The binder in this study, a nanobody, covers a largely helical surface on a YlxR domain-containing protein from Micrococcales, where charged and polar side chains mingle with small nonpolar patches. All structures and binding outcomes here come from computation, not measurement.

Target sequence: MSGRLRARRTPTPVTVRTTGLRTCVGCRARDERSMLLRVVALPGNDSGSDPVGMAVLAPDERVRLPGRGAWLHPSLDCLDKAIQRRTFARALRLSTSVDATRVRAWITQQQV

Starting nanobody: EVQLVESGGGLVQPGGSLRLSCAASGGTSSYDFWGWFRQAPGKEREFVAAIVASSGSRAYADSVKGRFTISADNSKNTAYLQMNSLKPEDTAVYYCAKEGGSSGSDWGQGTLVTVSS

Backbone model:
């Protein structure tokens, strides 16, 4: 009976892909998601000398981490603009200042 | 133009300790980010630790958290990586990076750490 197959599946409707445009929180330009890094705030902060009350940002290269994301051109110029203009906190709905050290390290690693 | 010199690598037994140094000279920077990265044979370069010296904010890779400590001394324009409880999987060439000087990040030549019995 293994050759008697289950009812033919209904074809999945064609999914219309919405535009992938996002606004960079650094330079404010719109660009394709593929040109931008998703940045999220991590839950909790641990390390022994943590800054009290700062939100720790993490790069989400694979777009896998839960929560609200901000989008950033993977360049130090855009990172610096976002830090100076404090746009991460606004974009991520945070009430605190941000610690972007992990994001900076990730961008630095990409520059070879 | 910033020049970086890593030092302190060597051969050490598992469970041992090493302290790496990265001395910067030349160039100027308004931002004092320091990063340590490593590359094992056949692998991509990976993040190890970073510090923003002015604020003391630190970040570590999960694989080294609790064992490695990054620090910086702005008066000497030098960053350090204290590596404790070393494991064979820590074997790699360790690279320092500092943001400053020219556009983009500046890199050192690397220092080899071998953890082997």

Residues are numbered sequentially along each chain, without an antibody numbering scheme. At the start, the binder's Phe33, Phe37, Phe47 and Trp107 rest along the target helix carrying Arg104, Ala105, Thr108 and Gln109, while CDR2 meets its Thr101 and Arg102. Each round mutates the baseline, the best design so far.

Round 1. Would you expect Val52Asp with Ser105Ile to destabilise the complex?

Result: No, the complex is likely stabilised, and both mutations enter the baseline. In CDR3, Ser105 has no steady partner, whereas Ile105 lies against the target's Leu76 and Thr108. In CDR2, Asp52 touches the target's Thr101 less than valine does. The new hydrophobic contact is a plausible cause, but neither mutation is tested alone.

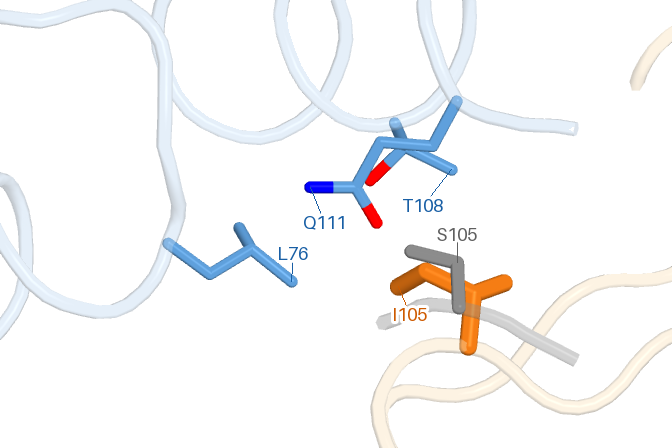
Ser105Ile beside target Leu76, Thr108 and Gln111, with the old side chain gray, the new one orange and target residues blue. Dashes in these pictures mark polar contacts in a single prediction; the text goes by what most predictions agree on, which may be fewer bonds.

Round 2. Is Phe33Leu with Ala97Asn likely to harm binding?

Result: Yes, likely very harmful. In the baseline, Phe33 of CDR1 covers the target's Arg104, Ala105 and Thr108, and Ala97 of CDR3 grazes that threonine. The variant cannot be placed reliably on the target. Either a lost ring or a crowded polar side chain could be responsible.

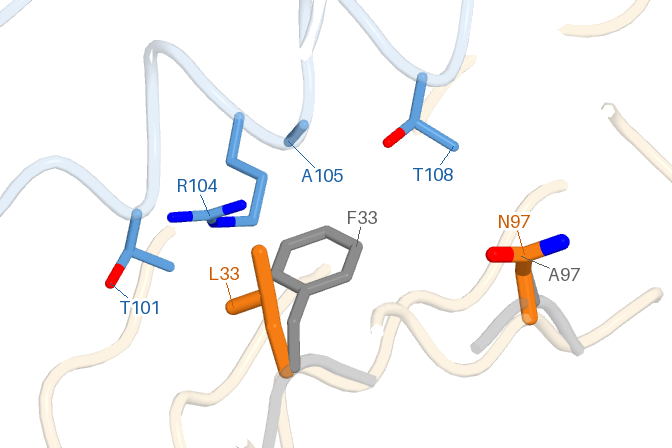
Phe33Leu and Ala97Asn, laid onto the earlier pose, near target Thr101, Arg104, Ala105 and Thr108.

Round 3. Does Glu99Gln leave the target bound more firmly than the baseline does?

Result: Yes, far more firmly in the prediction, so Gln99 is kept. In CDR3, Glu99 forms a salt bridge with the target's Arg104 but sits near its Asp80, another negative charge. Neutral glutamine hydrogen-bonds to both, and the binder's Ser102 gains a backbone hydrogen bond with target Asp77. Trading repulsion for a hydrogen bond apparently outweighs losing the salt bridge.

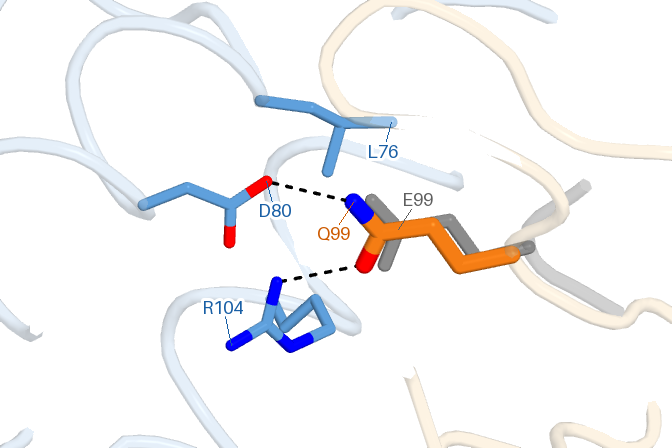
Glu99Gln with target Leu76, Asp80 and Arg104.

Round 4. In your view, is Phe33Leu alone a gain or a loss for binding?

Result: Seemingly a large loss, so the baseline stands. Phe33 lies against the target's Arg104 and Ala105, and with leucine no dependable binding arrangement emerges. Leucine is also hydrophobic, which suggests that the ring's broad, flat face is what matters.

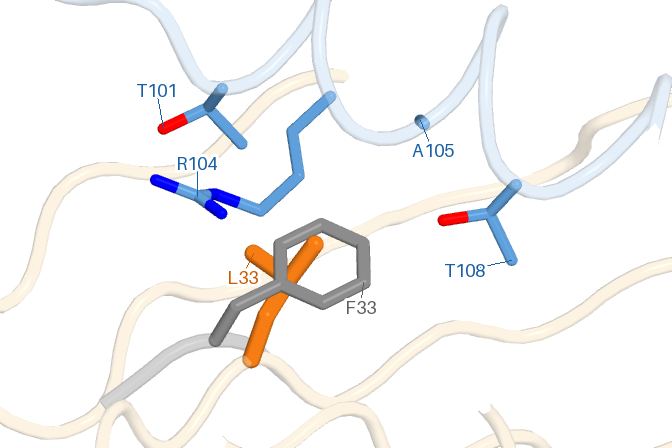
Phe33Leu near target Thr101, Arg104, Ala105 and Thr108.

Round 5. What is the impact of Ala50Ile on binding strength?

Result: Predicted binding strength decreases sharply, and alanine stays. Ala50 of CDR2 only brushes the target's Thr101 and Ala105, while isoleucine presses against its Arg104 and Ala105. The binder's Phe47 gains a backbone hydrogen bond, but its Phe33 leaves target Ala105, and its Tyr31 and Ser102 lose hydrogen bonds. The added bulk probably displaces useful neighbours.

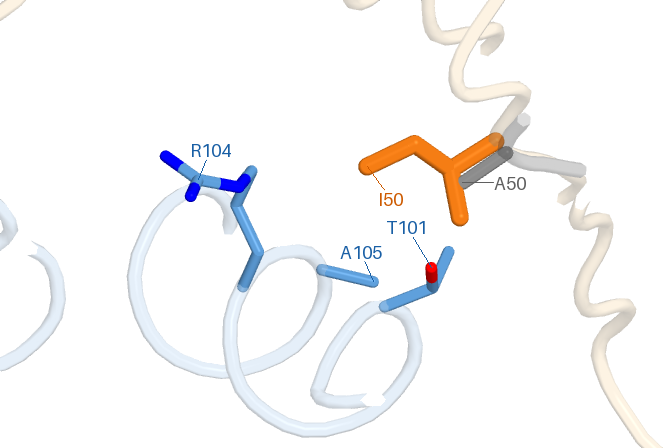
Ala50Ile facing target Thr101, Arg104 and Ala105.

Round 6. How would you describe the impact of Ile105Tyr on binding?

Result: Strongly negative, most likely, so isoleucine remains. Ile105 fits against the target's Leu76 and Thr108, whereas the tyrosine variant has no trustworthy modelled position. A long, rigid ring may be too much for this patch.

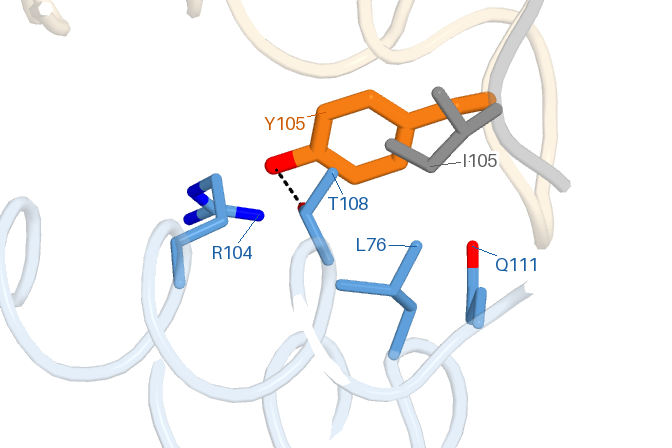
Ile105Tyr among target Leu76, Arg104, Thr108 and Gln111.

Round 7. Would you expect Ala59Met to destabilise the complex?

Result: Yes, the complex is likely destabilised, and the mutation is dropped. Either side chain at this CDR2 position contacts the target's Arg102, so methionine adds no partner. The binder's Lys65 moves away from that like-charged arginine, while its Ser102 loses the backbone bond to target Asp77. These mixed changes do not clearly explain the loss.

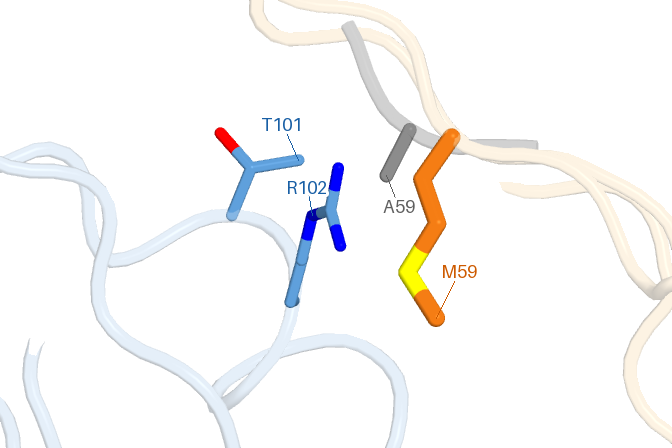
Ala59Met beside target Thr101 and Arg102.

Round 8. Is Ser55Ile with Ser103Gly likely to harm binding?

Result: No, likely beneficial, and both join the baseline. In CDR2, Ser55 hardly reaches the target's Met54, but Ile55 nestles against its Pro51, Met54 and Asp99. Proline and methionine offer suitably nonpolar surfaces. CDR3 position 103 skims target Leu76 before and after.

Elsewhere, the binder's Ser57 gains a hydrogen bond to target Thr101 and its Lys65 leaves target Arg102, although its Gln99 loses contact with target Leu76 and its Ser102 backbone bond disappears. The contacts point toward isoleucine, but the credit belongs to the pair.

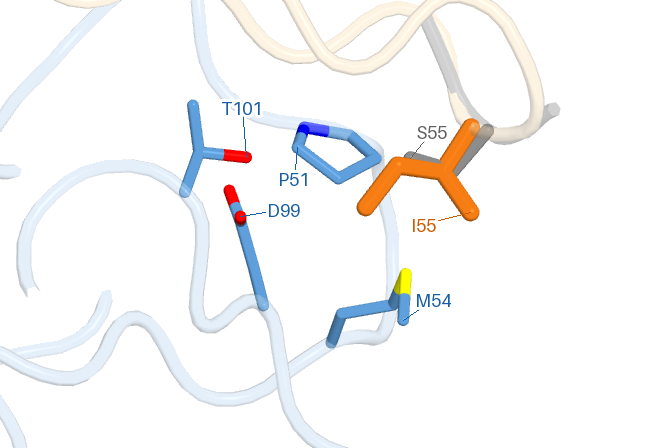
Ser55Ile with target Pro51, Met54, Asp99 and Thr101.

Round 9. Does Ala50Gln with Gly104Tyr leave the target bound more firmly?

Result: No, far less firmly by prediction, and neither is kept. The binder's Ala50 sits lightly by target Thr101 and Ala105, and its CDR3 Gly104 by target Leu76. With both enlarged, no credible placement is found. Crowding at either site could explain this.

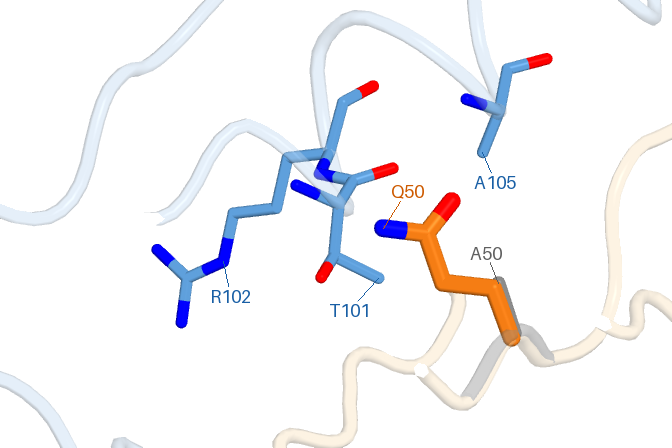
Ala50Gln, laid onto the earlier pose, near target Thr101, Arg102 and Ala105.

Round 10. Is Asp52Asn with Ser57Asp a gain or a loss for binding?

Result: Seemingly a heavy loss, leaving the baseline unchanged. Ser57 of CDR2 touches the target's Pro51 and hydrogen-bonds to its Asp99 and Thr101. Aspartate loses those bonds and brings negative charge up to target Asp99, a plausible penalty. The binder's Asn52 also loosens the contact Asp52 now makes with target Thr101, so the blame may be shared.

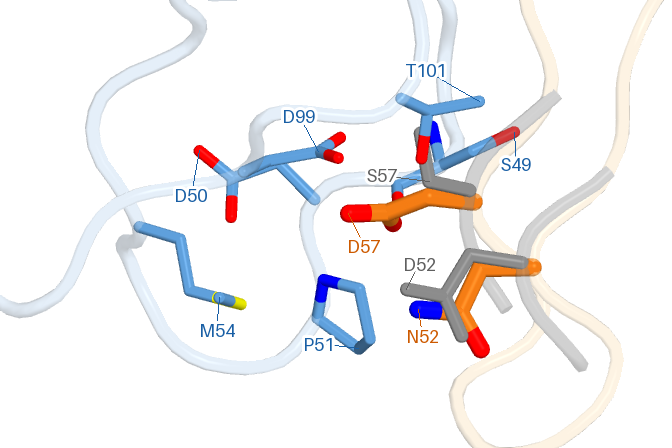
Ser57Asp and Asp52Asn near target Asp50, Pro51, Met54, Asp99 and Thr101.

Round 11. What does Ala50Gln alone do to binding strength?

Result: Computed binding strength falls steeply, so Ala50 stays. Its light touch on the target's Thr101 and Ala105 gives way to a complex that cannot be modelled reliably. Glutamine is enough to do this without the tyrosine of round 9, probably for lack of room.

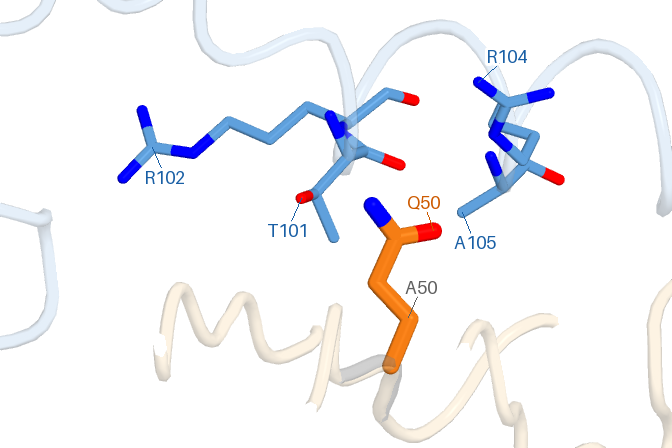
Ala50Gln, laid onto the earlier pose, by target Thr101, Arg102, Arg104 and Ala105.

Round 12. How would you describe the impact of Gly56His with Arg58His?

Result: Negligible, most likely, and the baseline is retained. These CDR2 residues only graze the target loop at Ser49 and Asp50. Afterwards, His56 has no consistent partner and His58 just reaches target Asp50, so there seems little to gain or lose.

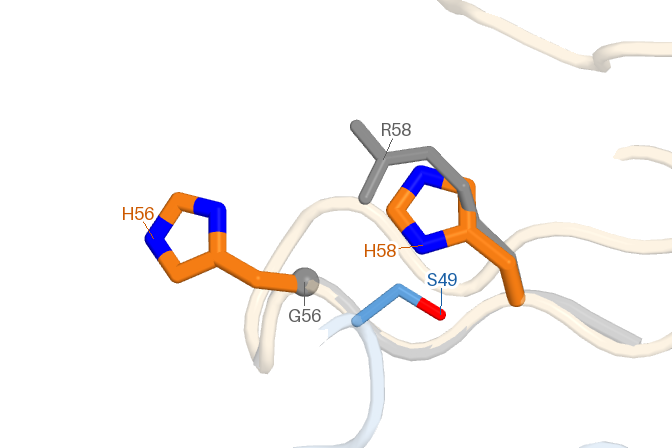
Arg58His and Gly56His near target Ser49.

Round 13. Would you expect Ala50Thr to destabilise the complex?

Result: Yes, it is likely destabilised severely, and threonine is rejected. It sits more closely against the target's Ala105 than alanine does, and the contacts show no obvious defect. Since isoleucine, glutamine and threonine all fare badly despite their differing polarity, size is the likeliest problem.

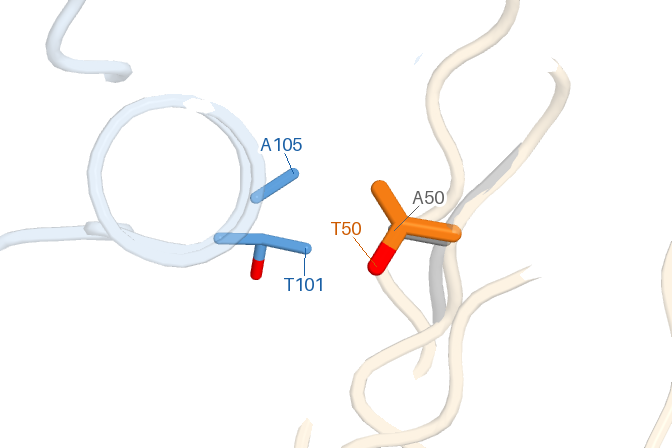
Ala50Thr facing target Thr101 and Ala105.

Round 14. Is Tyr31Asn likely to harm binding?

Result: No, likely neutral, and the baseline keeps tyrosine. Tyr31 of CDR1 leans on and hydrogen-bonds to the target's Asp80, whereas asparagine merely brushes its Arg104. The binder's Phe33 and Gln99 pick up contacts with target Thr101 and Leu76, respectively, perhaps compensating. The tyrosine's hydrogen bond appears dispensable.

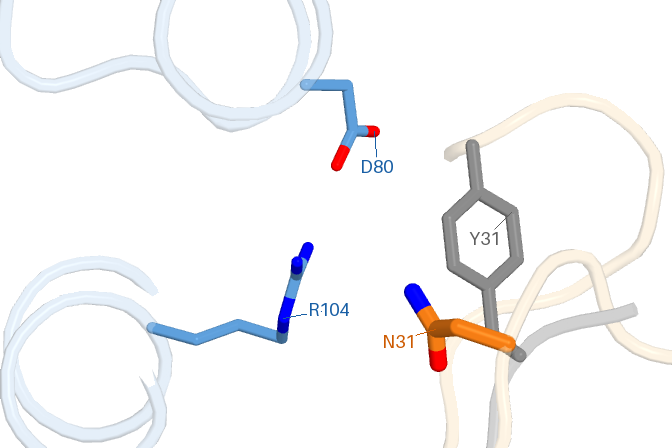
Tyr31Asn with target Asp80 and Arg104.

Round 15. Does Arg58Lys leave the target bound more firmly?

Result: No, about as firmly in the model, so arginine stays. It skims the target's Ser49 and Asp50, and lysine skims only the serine. Keeping the charge at a peripheral position understandably changes little.

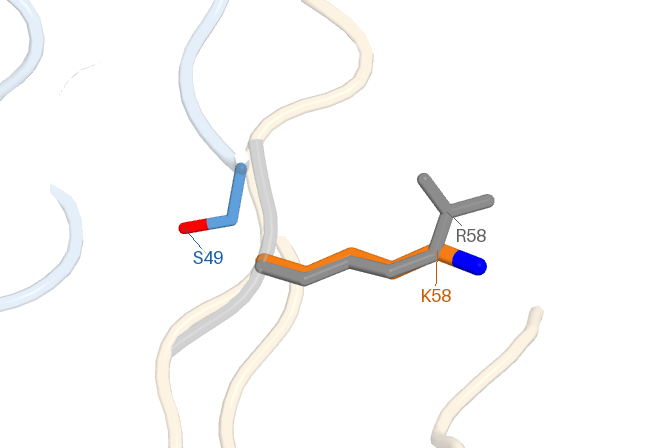
Arg58Lys near target Ser49.

Round 16. Is Tyr31Phe with Phe33Leu a gain or a loss for binding?

Result: Seemingly a large loss, and neither is adopted. Without the hydroxyl, the binder's Phe31 has no steady hold on target Asp80. Its Leu33 still reaches target Arg104 but misses Ala105, and its Ala59 leaves target Arg102. Rounds 4 and 14 make the leucine the stronger suspect.

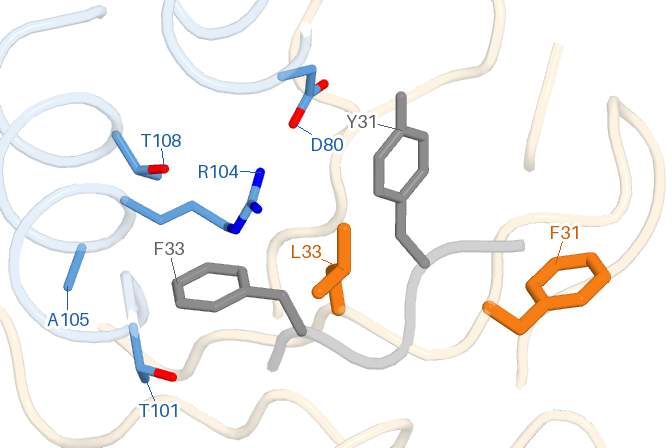
Phe33Leu and Tyr31Phe near target Asp80, Thr101, Arg104, Ala105 and Thr108.

Round 17. What is the impact of Ser57Asn with Ile105Val on binding strength?

Result: Predicted binding strength decreases, and the baseline holds. The binder's Asn57 keeps the hydrogen bond to target Asp99 but loses the one to Thr101. Its shorter Val105 touches target Thr108 and Gln111 but no longer Leu76, and its Lys65 returns near target Arg102. Either mutation could account for the decline.

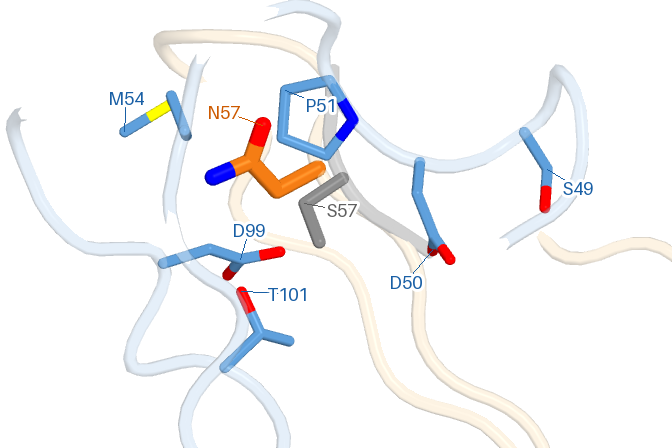
Ser57Asn near target Asp50, Pro51, Met54, Asp99 and Thr101.

The best design overall comes from round 8 and carries Val52Asp, Ser55Ile, Glu99Gln, Ser103Gly and Ser105Ile. It is predicted to bind far better than the starting nanobody, with a confidently modelled interface.

Final sequence: EVQLVESGGGLVQPGGSLRLSCAASGGTSSYDFWGWFRQAPGKEREFVAAIDASIGSRAYADSVKGRFTISADNSKNTAYLQMNSLKPEDTAVYYCAKQGGSGGIDWGQGTLVTVSS

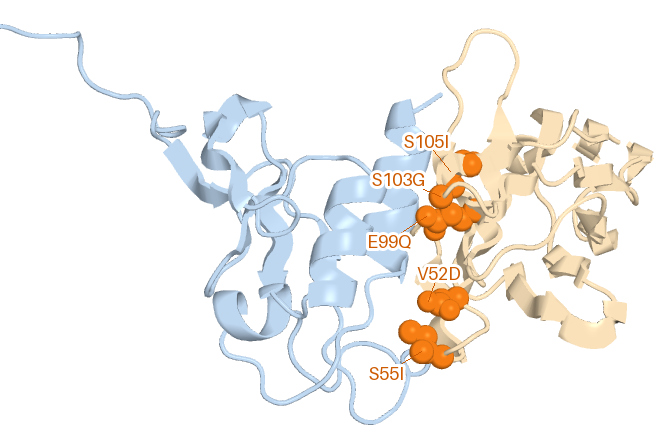
The whole final complex, with the target pale blue, the binder pale orange and side chains that differ from the start as orange spheres.

Against this target, the predictions favor an aromatic ring at binder position 33, over target Arg104 and Ala105, and neutral glutamine at 99, bridging target Asp80 and Arg104. With less certainty, because these come from paired mutations, they favor isoleucine at 105 for target Leu76 and Thr108, isoleucine at 55 for target Pro51 and Met54, and serine at 57 for target Asp99 and Thr101. The binder's framework residues Phe37, Arg45, Phe47 and Trp107 also line the interface but are untested.

The predictions favor keeping binder positions 50 and 59 as small as alanine, while 31, 56 and 58 show some tolerance. They argue against leucine at 33, tyrosine at 105, added bulk at 50, and negative charge beside the target's Asp80 or, probably, its Asp99.